# A minibinder for a 3-deoxy-D-manno-octulosonate 8-phosphate phosphatase

The target is 3-deoxy-D-manno-octulosonate 8-phosphate phosphatase from Salibacter.

Target sequence: MSEHYLKKLPQITTLVFDVDGVLTDGSVTLMPDGEMIRTLNTKDGFAMKQAAKAGLRMIAITRGSSQIVKDSLLRLGFEDVALNIIDKLDKYDEYRHIYDLQEDEVLYMGDDLPDLEVMREVGLPTCPKDAVKEVRDECVYISPFDGGRGCVRDVIEKVMRAKELWS

Starting binder: QDEDEDRYQMKFYENSGTLVITDTKGGLRFLIELGNMSPKEIDEDFEAVVLAMGISEENRERLRRELRRYQ

Here is the predicted structure of the unmutated complex.
Amino acid sequence: MSEHYLKKLPQITTLVFDVDGVLTDGSVTLMPDGEMIRTLNTKDGFAMKQAAKAGLRMIAITRGSSQIVKDSLLRLGFEDVALNIIDKLDKYDEYRHIYDLQEDEVLYMGDDLPDLEVMREVGLPTCPKDAVKEVRDECVYISPFDGGRGCVRDVIEKVMRAKELWS
Amino acid sequence: QDEDEDRYQMKFYENSGTLVITDTKGGLRFLIELGNMSPKEIDEDFEAVVLAMGISEENRERLRRELRRYQ
């Protein structure tokens, strides 16, 4: 993508993330006792903590059902985490009204077809490098990092640097 | 139990240079890729894990002692 997205960064006050394929690589590790483990990257964790301290709003919208992931993101400073969401646009529209979100102030990061409708409604649609083609084609910015490999840190750091909040 | 010293485990994978902290009770882990990280960056990433997992001060102290082996 062109450098045009750089002009959009200073206006961002809300970042909305998918979980699987964005905060994770989309995989789940199955343990012998049947336990399922999702793996997050600490670089993303650090960045989300810093964004919350700087007053940026973070929201997660996921089809997944993991309460432990929700609890962890809330501890890191997420404003809201919506689990078990099939219609992501419907949920995003709810948040738009609750938080009075302005299109040009929202960054969305998604990786797959369920994300497309929301991405068309935000000022800065983004995705990880390994997002599906249809998502990549809709993005203003494609991260050079894969899902679960720092793509969330990448966009948080860019937003925060543009606002002179990254330390 | 939340304060159980066995709940949070740290394991180093020498072949990949990856340190993994696992919450054995809740199905979540964090991956730390140590390769190009300064000791300060490792400490900062560790503190984000402590926050995210709600790790008690006692377990935090134990895990921090283990972490220093990699710094």
């Amino acid at each position: 993508m062109s450098e045009h997205y750089l002009k959009k960064l200073p206006q961002i006050t809300t970042l909305v993330f998918d979980v699987d394929g964005v905060l994770t690589d989309g995989s789940v590790t199955l343990m012998p006792d049947g336990e399922m483990i999702r793996t997050l990257n600490t670089k993303d964790g650090f960045a989300m903590k810093q964004a919350a301290k700087a007053g940026l709003r973070m929201i997660a919208i996921t089809r997944g059902s993991s309460q432990i992931v929700k609890d962890s993101l809330l501890r890191l400073g997420f404003e809201d985490v919506a689990l078990n969401i099939i219609d992501k646009l419907d949920k995003y529209d709810e948040y738009r009204h609750i938080y009075d979100l302005q299109e040009d102030e929202v960054l969305y990061m998604g990786d797959d077809l369920p994300d497309l409708e929301v991405m068309r409604e935000v000022g800065l649609p983004t995705c990880p490098k390994d997002a599906v083609k249809e998502v990549r084609d809709e993005c203003v910015y494609i991260s050079p990092f894969d899902g679960g490999r720092g793509c969330v840190r990448d966009v948080i750091e860019k937003v925060m640097r543009a606002k002179e909040l990254w330390s | 139990q939340d304060e159980d010293e066995d709940r949070y485990q740290m394991k180093f994978y020498e072949n990949s240079g990856t340190l993994v902290i696992t919450d054995t009770k809740g199905g979540l882990r964090f991956l730390i890729e140590l390769g190009n990280m300064s000791p300060k960056e490792i400490d900062e990433d560790f503190e984000a894990v402590v926050l995210a997992m709600g790790i008690s001060e006692e377990n935090r102290e134990r895990l921090r002692r283990e972490l220093r082996r990699y710094q």

Every structure and binding outcome here comes from prediction, and none has been measured.

## The third strand and the first helix

The first variant carries L28Q. In the starting design, Leu28 lies in the binder's third strand and packs against target Leu40 and Ile68. Incorporating L28Q is predicted to reduce affinity sharply. No reliable bound arrangement emerges, probably because a polar amide is a poor partner for these aliphatic side chains. The starting design remains the incumbent, the best design so far, on which each new variant is built and against which it is judged.

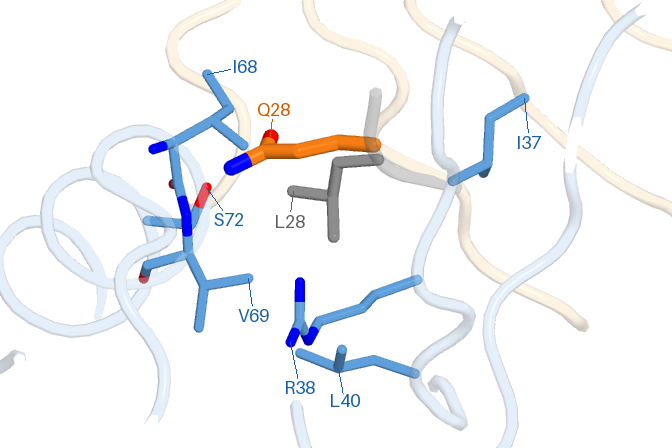
L28Q laid onto the starting design's pose near target Leu40 and Ile68, with the old side chain gray, the new one orange and target residues blue. Throughout, dashed lines are the polar contacts of just the one model drawn; the text follows the consensus of the predictions, so the two can differ.

L51A alters the binder's first helix, where Leu51 rests against target Lys49, Arg75 and Leu76. Provided L51A is present, the binder's hold on the target is expected to loosen greatly. The binder cannot be placed with confidence. Alanine is presumably too short to reach across to these residues, and the substitution is dropped.

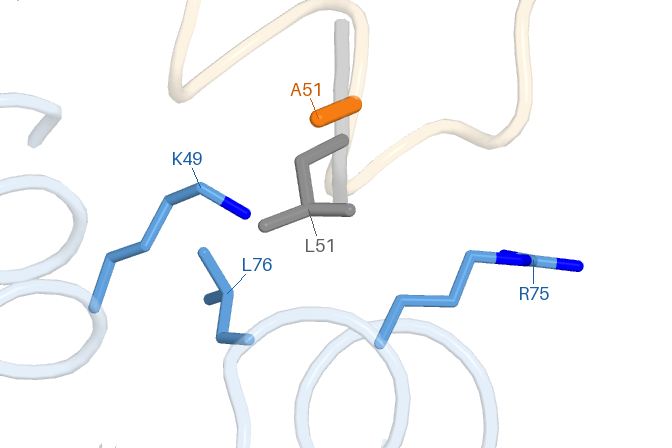
L51A beside target Lys49, Arg75 and Leu76.

E47Y replaces a glutamate in the same helix that only grazes target Lys49. With E47Y, the modelled complex seems more loosely bound. Its geometry is uncertain, so contacts offer no explanation, although losing a negative charge near the lysine may matter. Glu47 stays.

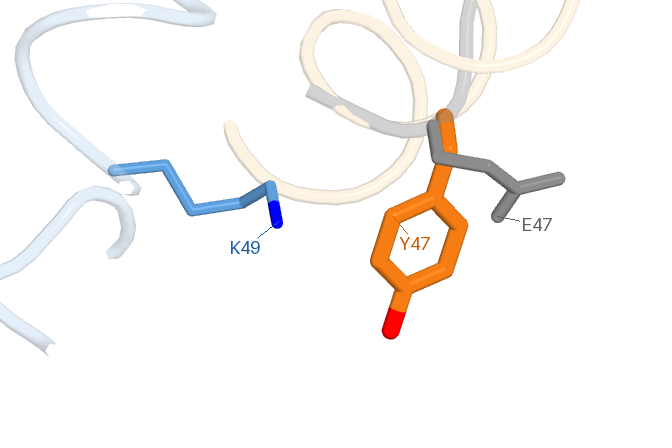
E47Y beside target Lys49.

L28A returns to the strand leucine that meets target Leu40 and Ile68. Incorporating L28A is predicted to reduce affinity severely, again leaving no dependable model of the complex. Alanine is nonpolar but small, so this result and L28Q together suggest that the site needs both hydrophobic character and bulk. Leu28 is retained.

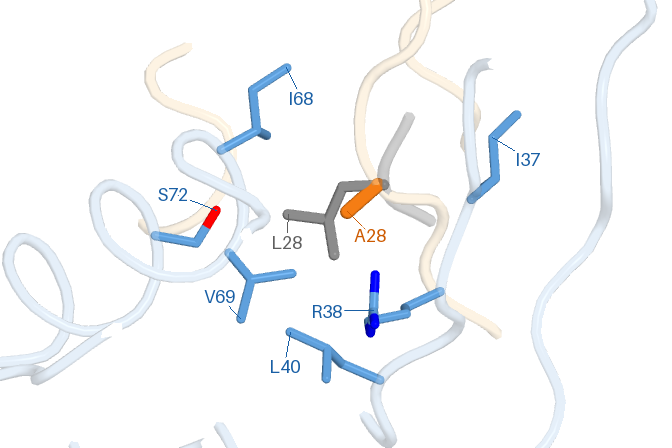
L28A among target Leu40, Ile68, Val69 and Ser72.

## The Thr42 region and the periphery

D45H changes a residue of the binder's first helix that packs against target Thr42 and hydrogen-bonds to it. Provided D45H is present, the binder's predicted hold tightens greatly. His45 preserves both interactions and also packs against target Lys43 and Phe46, while binder Glu33 gains a hydrogen bond to target Asn41. The imidazole ring probably succeeds by keeping a polar partner for the threonine while offering a broader surface than a carboxylate. This variant becomes the incumbent.

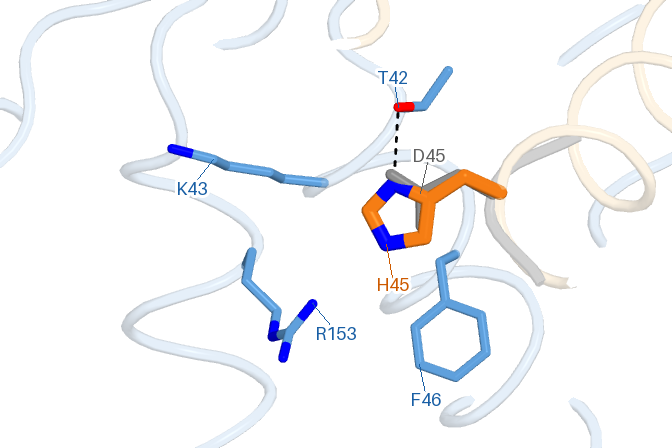
D45H with target Thr42, Lys43, Phe46 and Arg153.

G27M falls in the loop leading into the binder's third strand. Gly27 hydrogen-bonds through its backbone to target Glu35 and to the backbone of target Arg38. With G27M, the computed complex seems far more loosely bound, and no convincing docked structure is found. Glycine can adopt backbone angles that other residues resist, so methionine may distort the turn or crowd the target strand. The glycine is kept.

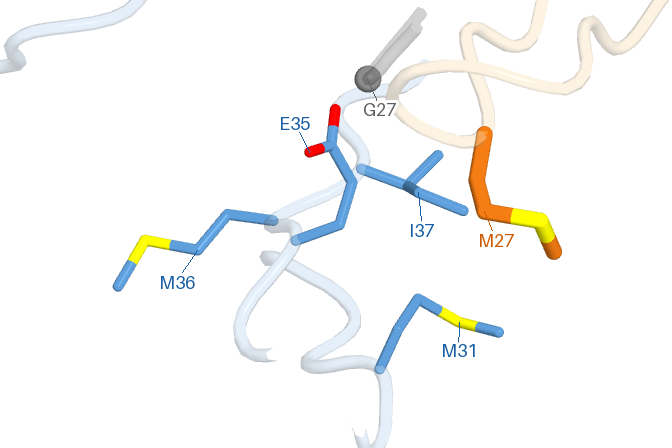
G27M laid onto the incumbent's pose near target Met31, Glu35, Met36 and Ile37.

L31E lies further along the binder strand. Leu31 packs on target Thr39, and its backbone hydrogen-bonds to target Leu40 and Thr42. Incorporating L31E is not expected to alter affinity appreciably. Glu31 maintains these contacts and adds a salt bridge to target Arg149. The position probably contributes chiefly through its backbone, and the new ion pair may only repay the cost of shedding water. The incumbent stands.

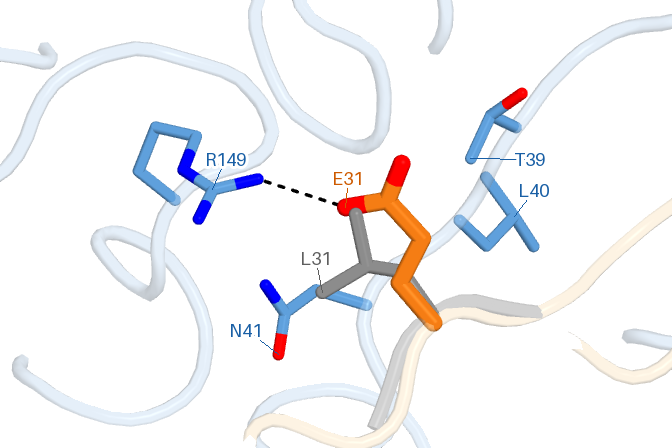
L31E with target Thr39, Leu40, Asn41 and Arg149.

E58A sits in the binder's second helix, where Glu58 has no lasting contact with the target. Provided E58A is present, the binder's hold is predicted to stay much the same. Ala58 is likewise out of contact, as befits a neutral change away from the interface, and it is not adopted.

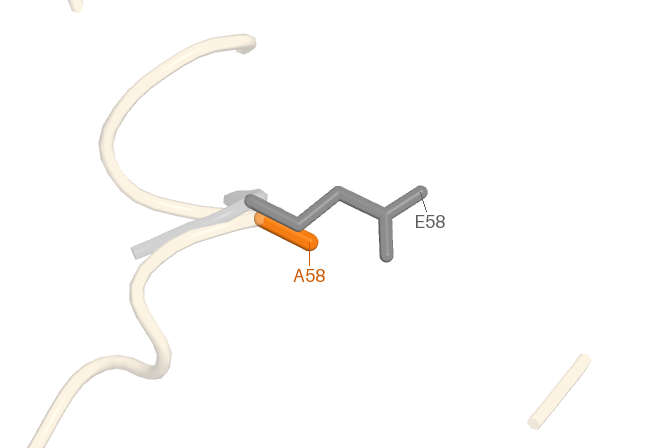
E58A, with no target residue close enough to be drawn.

A48V enlarges a residue in the binder's first helix that, in the incumbent, just brushes target Gly45, Phe46, Lys49 and Leu76. With A48V, the modelled complex seems more tightly bound. Val48 packs against Gly45 and Phe46. A glycine leaves room on the surface of the target helix, and valine's extra methyl groups plausibly fill it next to the aromatic ring. The new incumbent carries D45H+A48V.

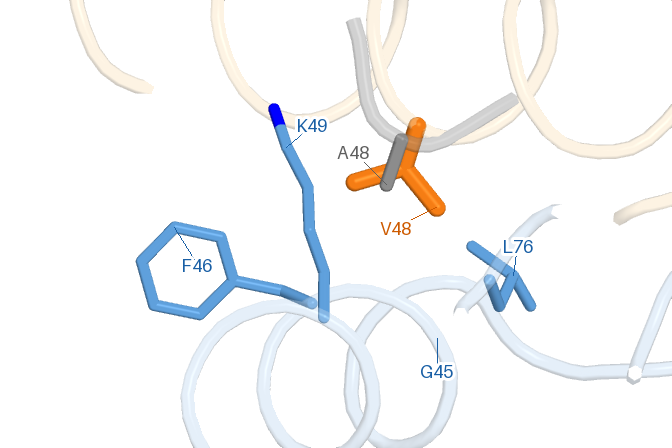
A48V facing target Gly45, Phe46, Lys49 and Leu76.

## The binder's sheet

D23Y is in the binder's second strand, at an aspartate that makes no steady contact with the target. Incorporating D23Y is predicted to leave affinity essentially unaltered. Tyr23 reaches target Ile68, but this peripheral contact may bury too little surface to matter. Asp23 remains.

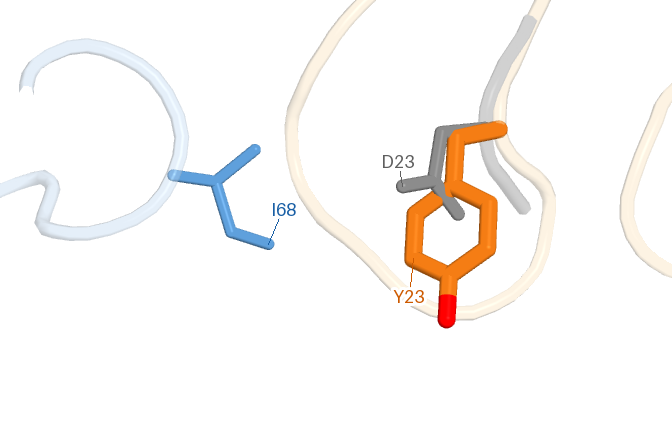
D23Y near target Ile68.

L28F puts an aromatic ring in place of binder Leu28, which in this incumbent packs on target Ile68. Provided L28F is present, the computed hold on the target is about as firm as before. Phe28 instead meets target Arg38, Leu40, Val69, Ser72 and Leu73. Binder Gly27 gains a backbone hydrogen bond to target Met36, and binder Leu31 packs on target Asn41. The site appears to accept a larger hydrophobe without rewarding it, so leucine is kept.

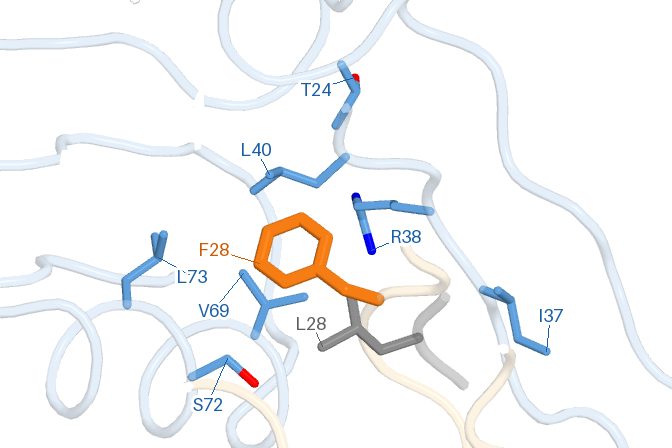
L28F among target Arg38, Leu40, Val69, Ser72 and Leu73.

I32H replaces a binder strand residue that packs against target Thr42. With I32H, the predicted complex seems more loosely bound. His32 still packs on Thr42 and now hydrogen-bonds to it, while binder His45 loses its own bond to that threonine and forms one with target Arg153. Binder Phe30 also comes against target Asn41. The histidines may be competing for the same hydroxyl group, with the new bond displacing a more useful one. Ile32 stays.

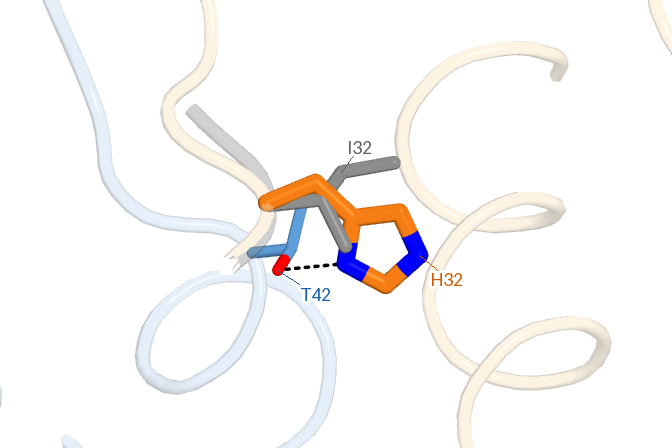
I32H beside target Thr42.

R29Q affects the stretch where the binder strand pairs with the target's. Binder Arg29 packs on target Ile37 and Thr39, hydrogen-bonds to target Thr29 and Thr39, and pairs its backbone with target Arg38 and Leu40. Incorporating R29Q is predicted to boost affinity. Gln29 keeps all of this except the bond to Thr29, so the contacts alone do not explain the gain. A shorter, neutral side chain may simply be cheaper to immobilize and desolvate. The incumbent now carries R29Q+D45H+A48V.

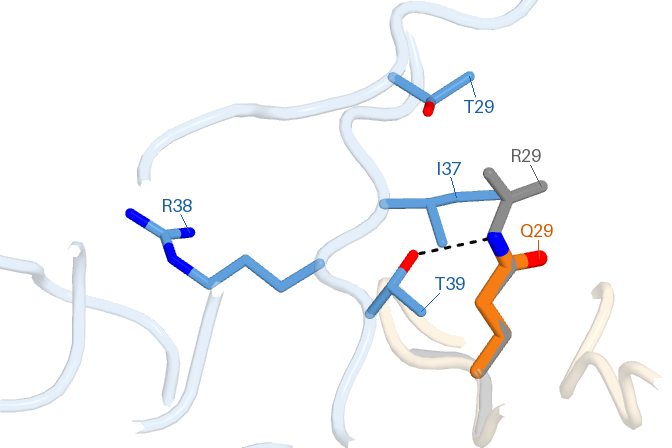
R29Q with target Thr29, Ile37, Arg38 and Thr39.

## The helix face and the strand edge

V49A trims a valine in the binder's first helix that now only skims target Thr42. Provided V49A is present, the binder's hold is expected to change little. Ala49 touches Thr42 just as lightly, and binder Leu51 loses its packing on target Arg75 and Leu76. Those contacts thus seem dispensable in this background. The substitution is not carried forward.

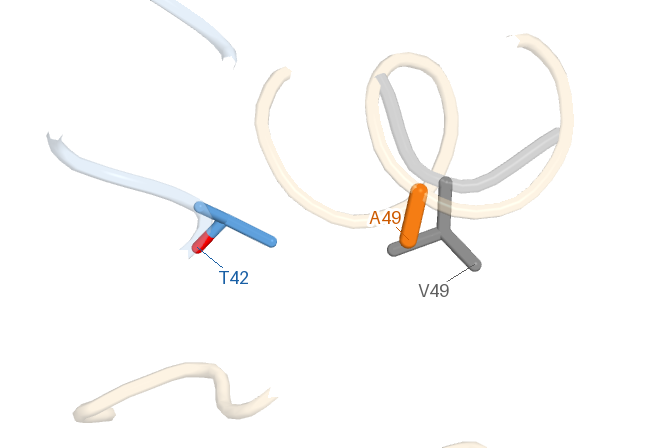
V49A near target Thr42.

L51E introduces a charge where binder Leu51 lies against target Lys49, Arg75 and Leu76. With L51E, the modelled complex seems about as tightly bound. Glu51 gives up Arg75 and Leu76 but packs on Lys49 and forms a salt bridge with it. Electrostatic attraction may replace the lost packing, which alanine could not do. However, L51A was tested on the starting design, and the improved interface may also be more forgiving. Leu51 is retained.

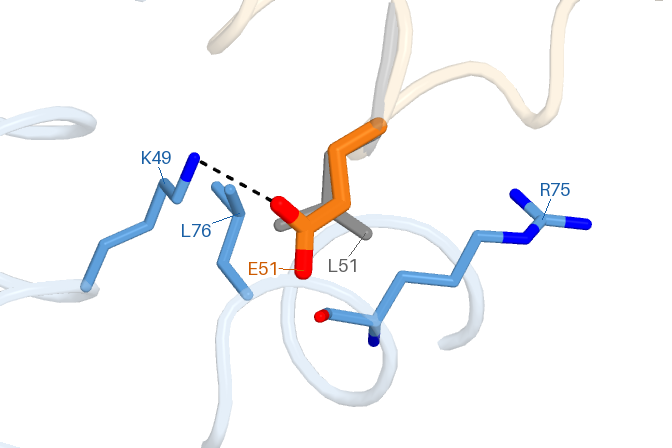
L51E beside target Lys49, Arg75 and Leu76.

F30Y adds a hydroxyl group to a binder strand residue that packs on target Leu40 and Thr42. Incorporating F30Y is predicted to have little effect on affinity. Tyr30 keeps both contacts and hydrogen-bonds to target Ser72, while binder Leu28 loses contact with Leu40. The gain and the loss may cancel, and Phe30 stays.

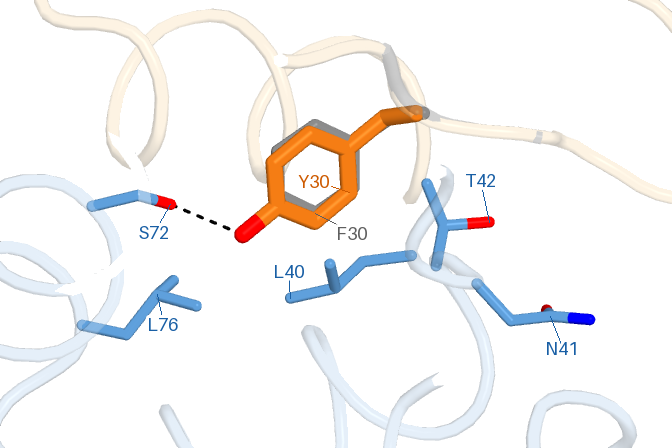
F30Y among target Leu40, Thr42, Ser72 and Leu76.

Q29I replaces the binder glutamine that packs on target Ile37 and Thr39, hydrogen-bonds to Thr39, and pairs with the target backbone at Arg38 and Leu40. Provided Q29I is present, the predicted hold loosens. Ile29 preserves the packing and pairing but cannot make the side-chain hydrogen bond. Binder Gly27 loses its backbone bond to target Arg38, and binder His45 its packing on target Lys43, though binder Phe30 gains contact with target Asn41. Arginine and glutamine both bond to Thr39, which suggests that a polar tip helps seat the strand. Gln29 is kept.

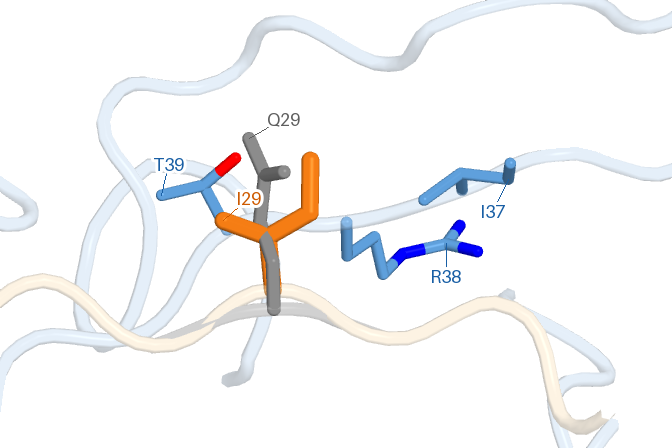
Q29I with target Ile37, Arg38 and Thr39.

G26E alters a binder loop glycine that makes only glancing contact with target Glu35 and Ile37. With G26E, the computed complex seems about as tightly bound. Glu26 packs against target Ile68. This position evidently has room for a side chain, in contrast to what G27M suggests for its neighbor, but it brings no clear benefit and the incumbent is unchanged.

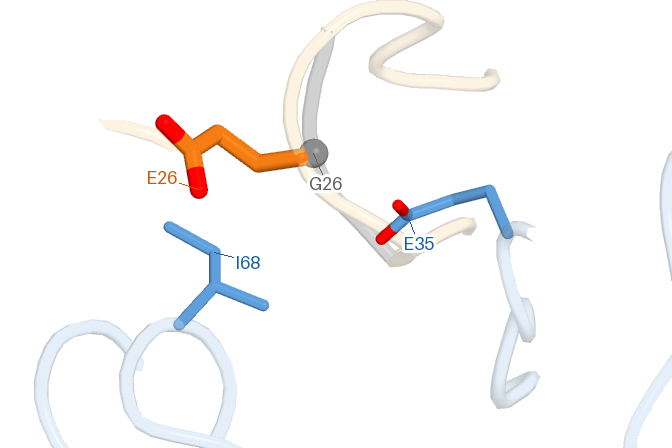
G26E near target Glu35 and Ile68.

L28I exchanges binder Leu28, here packed on target Leu40 and Ile68, for its isomer. Incorporating L28I is not predicted to alter affinity much. Ile28 keeps both contacts and adds target Val69. Together with the glutamine, alanine and phenylalanine variants, this suggests that hydrophobic bulk matters more than exact shape. Leucine remains.

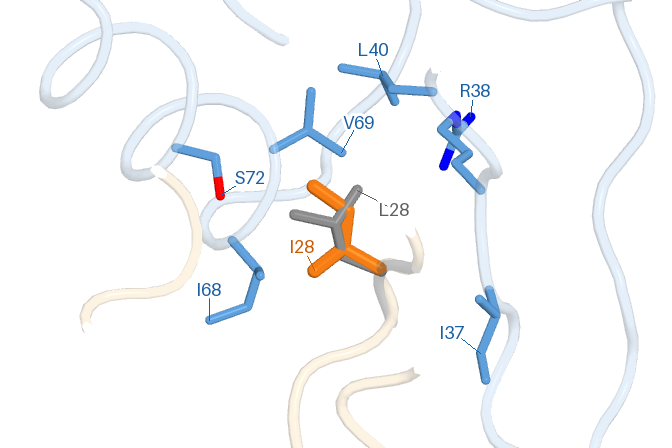
L28I among target Leu40, Ile68, Val69 and Ser72.

## What the target wants from a binder

The best design overall carries R29Q+D45H+A48V. It has a confidently modelled interface and is predicted to bind far more tightly than the starting design.

Final binder: QDEDEDRYQMKFYENSGTLVITDTKGGLQFLIELGNMSPKEIDEHFEVVVLAMGISEENRERLRRELRRYQ

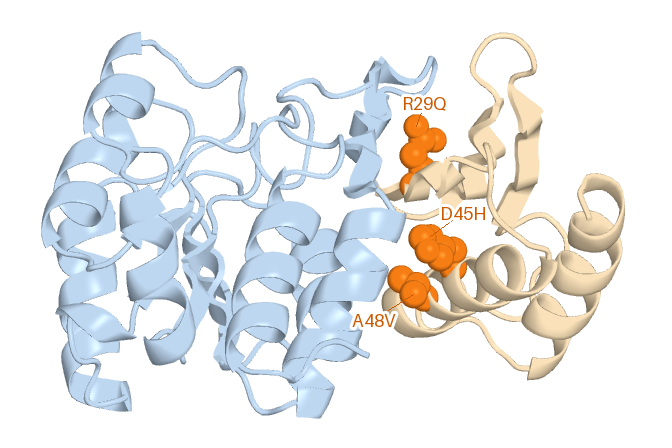
The final complex, with the target pale blue, the binder pale orange and the side chains that differ from the start as orange spheres.

The predictions favor a binder that pairs a strand with the target's exposed strand edge, making backbone hydrogen bonds to target Arg38, Leu40 and Thr42. On the binder, they favor glycine at 27 and a sizeable hydrophobe at 28, where leucine, isoleucine and phenylalanine all serve. Position 29 does best with glutamine, a neutral polar partner for target Thr39. Position 30 accepts phenylalanine or tyrosine, 31 accepts leucine or glutamate, and 32 prefers isoleucine to histidine. In the final model, binder Glu33 adds a hydrogen bond to target Asn41 and a salt bridge to target Lys43.

On the binder's first helix, the predictions favor histidine at 45, which both bonds to and packs on target Thr42, and valine at 48, set against target Gly45 and Phe46. Position 51 appears to need a side chain long enough to engage target Lys49, whether leucine or glutamate. Binder Glu44 packs on target Phe46, and the backbone of binder Ala52 bonds to target Ser72 and Arg75, although neither position was varied.

The predictions disfavor a small or polar residue at binder position 28, methionine at 27, isoleucine at 29, a competing histidine at 32, tyrosine at 47 and alanine at 51. The substitutions tried at 23, 26, 49 and 58 make little difference. Added contacts alone do not ensure a predicted gain, and the favored substitutions improve the fit where the binder already meets the target while preserving the hydrogen bonds to target Thr39 and Thr42.